# Fitting a nanobody to a BrnT family toxin

An arginine on one strand of this BrnT family toxin stands out in the binding site, with several residues of the starting nanobody's CDR3 gathered around it. The site also includes hydrophobic strand surfaces, nearby helices and an acidic loop. Every structure and effect described here comes from a prediction model, and no binding was measured.

Target sequence: MFFEWDEGKNQSNIRKHGIDFADVPDMFNHPMLIRRDEDVECAEERWVSLGWLKALIGVVVYTERRGEVIRIISARKATKREARYYDQIIEN

Starting nanobody: EVQLVESGGGLVKPGGSLRLSCAASGFTVSSYYMAWFRQAPGKEREFVSAIGLFDITDYADSVKGRFTISRDNAKNSLYLQMNSLRAEDTAVYYCAAASHDVEDDEDPANMKYWGQGTLVTVSS

Backbone model:
């Protein structure tokens, strides 16, 4: 599994959310809750995941490319509700 | 063009019920963080309820157990079922939307799109 991103988007994400895309790959080593983002009219399907992002619960938007490449689009901290939801599902 | 159009407001007696609707166009409600806010005369706009990722819902403490948020993806609409209405629920109710990149979903400044509002009056 390989990871890629646009570095300009990463710098914007760091300023906006305080999260570096370089930390996102670790989330794929932990349980994730995943849904398809159906509003995307662009060339590729997007996925939204809720999972461990280093020391916190995070939300990551990504696409899958040919050859098991994950393209990271955005990353943020989960809201309190989202973190609670993750804990409920994973704890049980 | 994005539009949110609220409807269903009106005059109701205390203890009564109303169902608010918000018809969305220009985006898909299932892919956005959707919320209801309200503003009473002379007061700041306040959070009421939201529905987001995985249909996770949230409610202000003042409405918990009385109000229910939902959405219907086929009709691209957001709803607020309001039961056991009280005089303090009197306000203009606004439908709002934000992308899923919002970290603080109770802050109206984080909403990208707003409807024009629908008036709810709870009065004897």

Residues are numbered sequentially along each chain, without an antibody scheme. Each mutant is built on and compared with the baseline, the best design so far, and every swap is in the nanobody.

## CDR1 and CDR2

What do S31F and F54Y do, given that S31 hydrogen-bonds to target D37 and D39, and F54 rests against target L33, I34, R35, L50 and Y85?

Together they are predicted to weaken binding and are dropped. F31 lies along target R36 to E38 without the hydrogen bonds. Y54 bonds to the target L33 backbone but leaves I34 and L50. Either loss could be responsible.

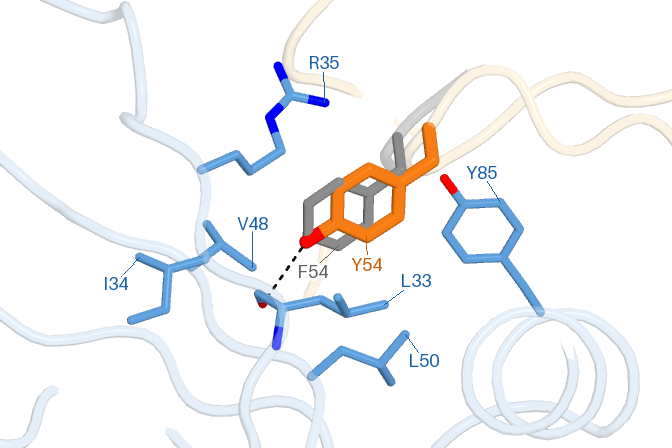
F54Y, with the old side chain gray, the new one orange, and target residues including L33, L50 and Y85 blue. The close-ups each come from a single predicted structure, whose polar contacts are dashed; the text follows the consensus of the predictions, so the two can differ.

## The target's strands and their surroundings

What happens when D101M replaces a CDR3 aspartate that forms a salt bridge with target K16?

The modelled interaction gets stronger, and this mutant becomes the baseline. M101 settles against target S74, A75 and R76. Covering that strand with a flexible, nonpolar chain is probably worth more than the charge pair.

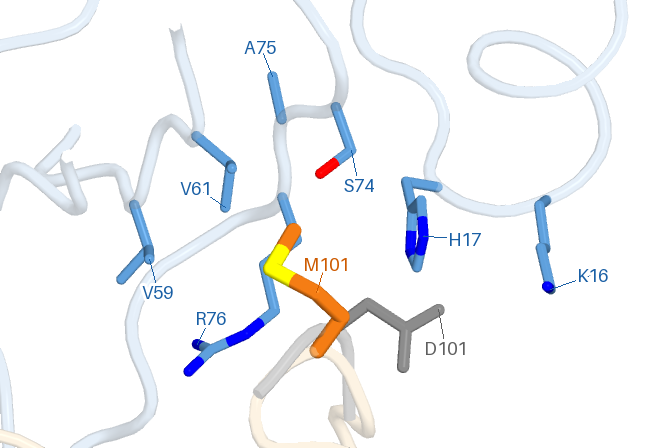
D101M with target residues including K16, S74, A75 and R76.

Does T28A matter, at a CDR1 position with no stable target contact?

It is predicted to be neutral and is not kept. Alanine makes no lasting contact either.

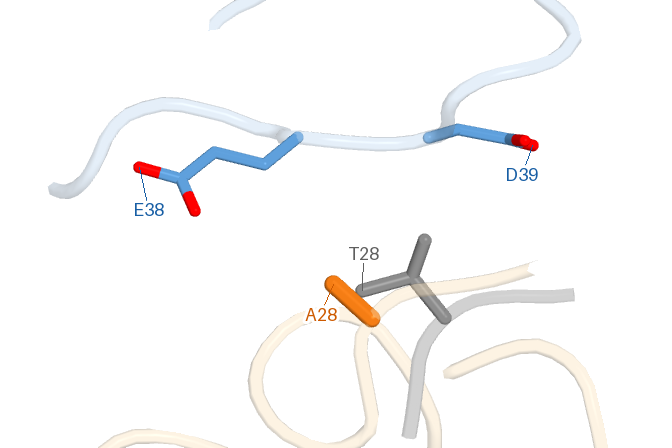
T28A beside target E38 and D39.

What if M101S shortens the residue covering target S74 to R76, while D105Y removes a CDR3 salt bridge to target R81?

The pair is predicted to be deleterious, so the baseline stays. S101 only grazes the target, while Y105 meets target T79 and nanobody Y32 and Y33 gain hydrogen bonds. Lost methionine packing is a plausible cause, though it is not isolated here.

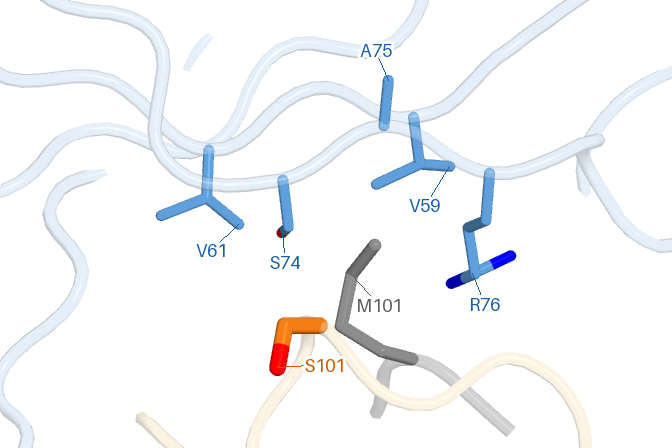
M101S with target V59, V61, S74, A75 and R76.

How do T28N and Y33E fare in CDR1, where T28 has no regular partner and Y33 brushes target R81?

Predicted binding hardly changes, and neither is retained. N28 skims target E38, and E33 forms a salt bridge with target R81. The cost of taking water from the charges may offset their attraction.

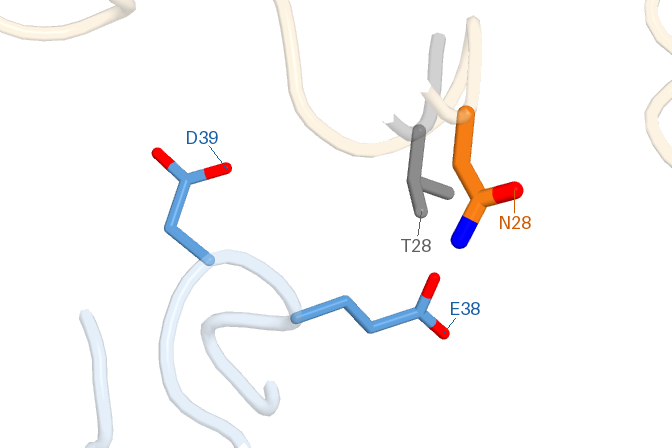
T28N beside target E38 and D39.

What follows from D55W, at a CDR2 position without steady contacts, plus H100E, where the CDR3 histidine leans on target V48 and bonds through its backbone to target R76?

The modelled interaction gets much weaker, and both are discarded. W55 finds no partner. E100 keeps the backbone bond but sits near target D37, suggesting charge repulsion, although the tryptophan may share the blame. The packing of nanobody L53 and F54 also shifts.

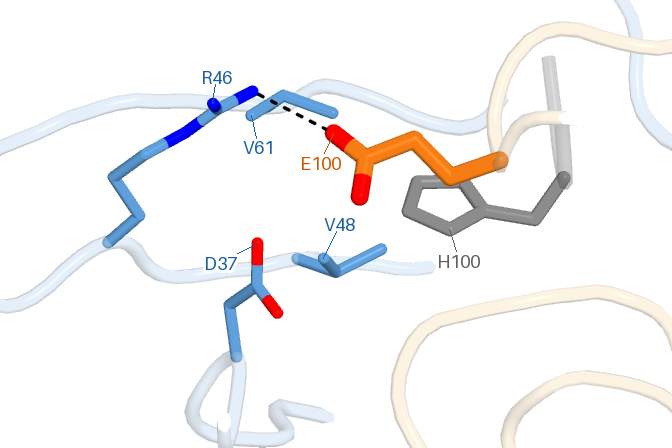
H100E among target D37, R46, V48 and V61.

What about V102T, at a CDR3 valine in light contact with target R76?

The prediction is essentially unchanged, so valine stays. Threonine makes the same faint contact, and its hydroxyl apparently adds little.

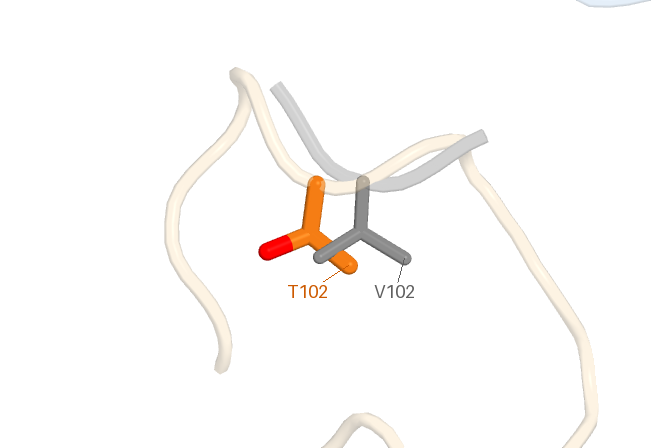
V102T, with no target residue close enough to draw.

What comes of pairing Y33F, at the tyrosine brushing target R81, with H100P, at the histidine contacting target V48 and R76?

This mutant is predicted to strengthen binding and becomes the baseline. F33 nestles against target R76, T79 and E82, while P100 preserves the backbone bond to R76. Nanobody T28 and L53 gain hydrogen bonds, though L53 loses packing. Less polar side chains may suit both sites, but neither swap can take the credit alone.

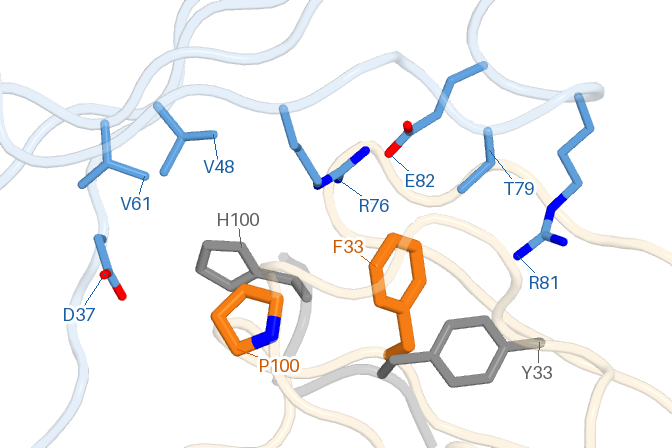
Y33F and H100P with target residues including V48, R76, T79 and E82.

## CDR1 and the acidic loop

How does T28A fare now that T28 rests on target E38 and hydrogen-bonds to the backbones of target E38 and V40?

Again it is predicted to be neutral, and threonine remains. A28 contacts target D39 and bonds to it through its own backbone, which may compensate.

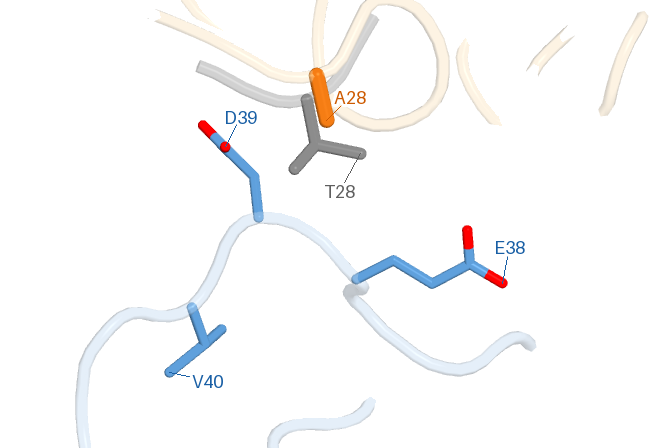
T28A with target E38, D39 and V40.

What does G26P do to a glycine that just reaches target E41?

Weaker binding is predicted, and the swap is dropped. P26 has no stable contact, and nanobody T28 and S31 lose their bonds to target V40 and D37, respectively. Proline's constrained backbone may pull CDR1 out of position.

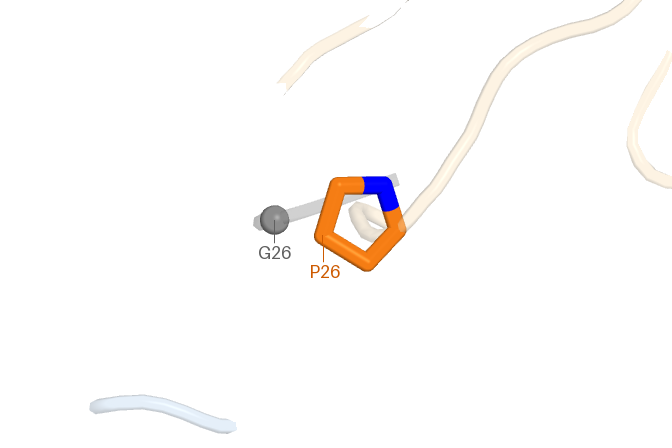
G26P, with no target residue near enough to show.

What if T28I replaces the threonine bonded to target E38 and V40, while M101Y replaces the methionine against target H17 and S74 to R76?

The combination is predicted to be strongly deleterious, leaving the baseline as it is. I28 rests on target D39 without those bonds, and Y101 makes only glancing contacts. Since position 28 tolerates other swaps, a poor fit of the rigid ring at 101 seems the likelier cause.

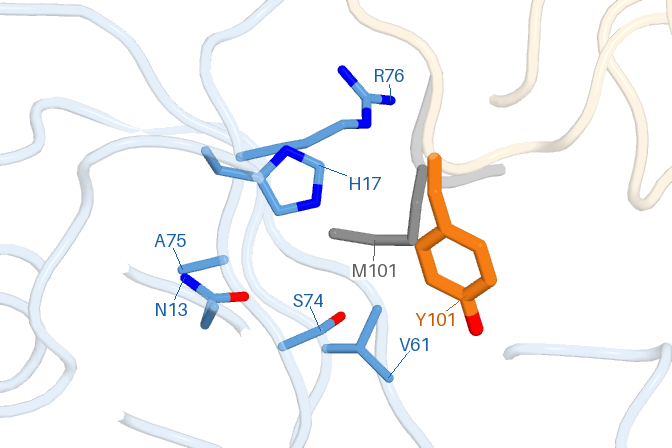
M101Y with target residues including H17, V61, S74 and R76.

## CDR3 along the strands and helix

What is the effect of P100L, where proline holds a backbone hydrogen bond to target R76?

It is predicted to be beneficial and joins the baseline. L100 keeps that bond. Nanobody L53 gains packing against target R35, V48 and V59, while nanobody F33 loses its own. Leucine may let the loops settle differently, since its direct contacts do not explain the gain.

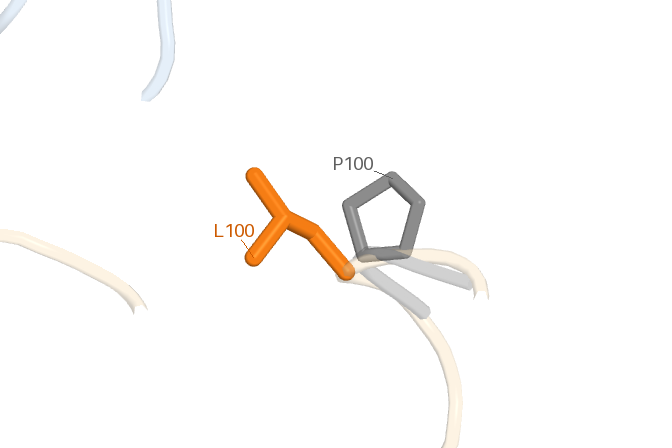
P100L, with no target residue close enough to draw.

What do D105Y and E106R do, when neither acidic residue has a lasting target contact in this baseline?

The modelled interaction gets stronger, and both are carried forward. Y105 grazes target T79 and R81, while R106 sits near the like charge of R81, so these contacts offer little explanation. The benefit may be indirect: nanobody Y32 engages target D39 and nanobody M101 reaches target V59. The share of each swap is unknown.

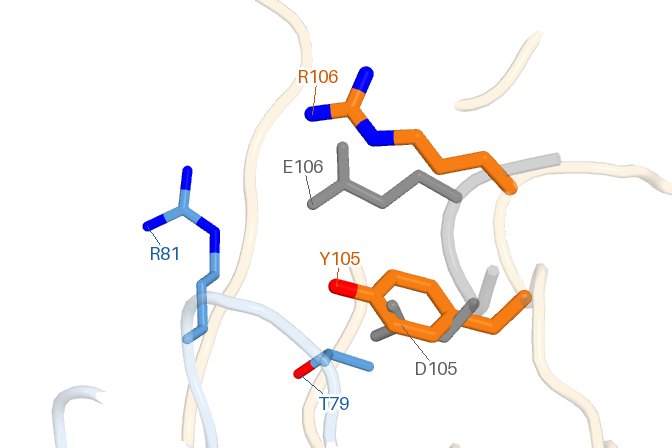
D105Y and E106R near target T79 and R81.

## The rim around target E41

How does the design respond to G26R, at the glycine skimming target V40 and E41, plus Y113R, at a CDR3 tyrosine hydrogen-bonded to E41?

Predicted binding stays about level, and neither is kept. R26 brushes target V40, while R113 trades the hydrogen bond for a salt bridge, perhaps of similar worth.

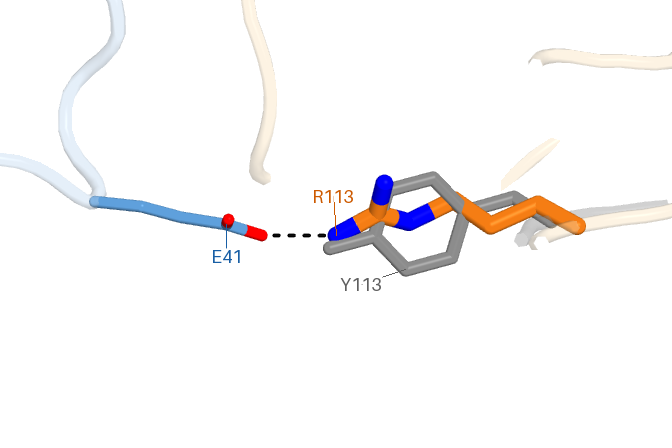
Y113R beside target E41.

And G26Y alone, at that same glycine near target V40 and E41?

The swap is predicted to be neutral, so glycine stays. Y26 only grazes target V40. Tolerance of such bulk suggests that proline's problem is its backbone.

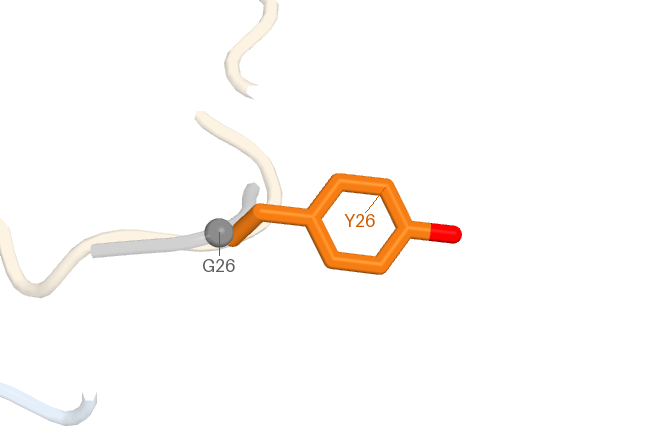
G26Y, with no target residue near enough to show.

What results from V102T with K112E, at CDR3 residues lightly touching target R76 and E41, respectively?

The modelled interaction is about as strong as before, and the baseline stands. T102 keeps its faint contact, E112 has no stable one, and nanobody Y32 lets go of target D39. Both swapped side chains appear peripheral.

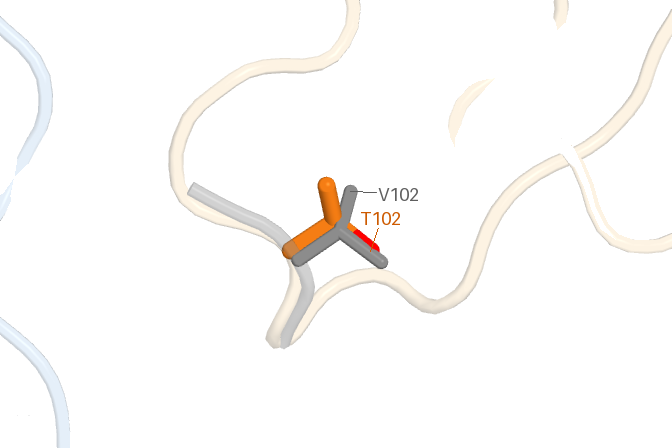
V102T, with no target residue close enough to draw.

## The whole interface

The best design carries Y33F, H100L, D101M, D105Y and E106R. It is predicted to bind far better than the starting nanobody, and its interface is modelled with confidence.

Final nanobody: EVQLVESGGGLVKPGGSLRLSCAASGFTVSSYFMAWFRQAPGKEREFVSAIGLFDITDYADSVKGRFTISRDNAKNSLYLQMNSLRAEDTAVYYCAAASLMVEDYRDPANMKYWGQGTLVTVSS

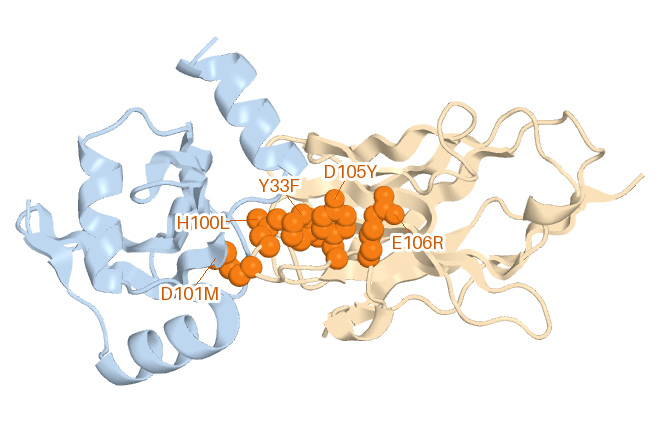
The final complex, with the target pale blue, the nanobody pale orange and side chains that differ from the start as orange spheres.

What does this target want from a binder?

The predictions favor nonpolar side chains over its strands. Nanobody L53 covers target V48 and V59, F54 lies among target L33 to R35, L50 and Y85, and flexible M101 spans target V59, V61 and S74 to R76. At position 100, which bonds through its backbone to target R76, leucine does best of those tried.

Polar contacts surround this center. Nanobody T28, S31, Y32 and Y113 hydrogen-bond to the acidic loop, and E103 to target H17. On the helix, nanobody D58 pairs with target R81, alongside packing from nanobody I56.

The predictions argue against proline at nanobody position 26. On the less certain evidence of paired swaps, they also disfavor glutamate at 100, serine or tyrosine at 101, and S31F with F54Y. A new salt bridge is no assurance of stronger predicted binding.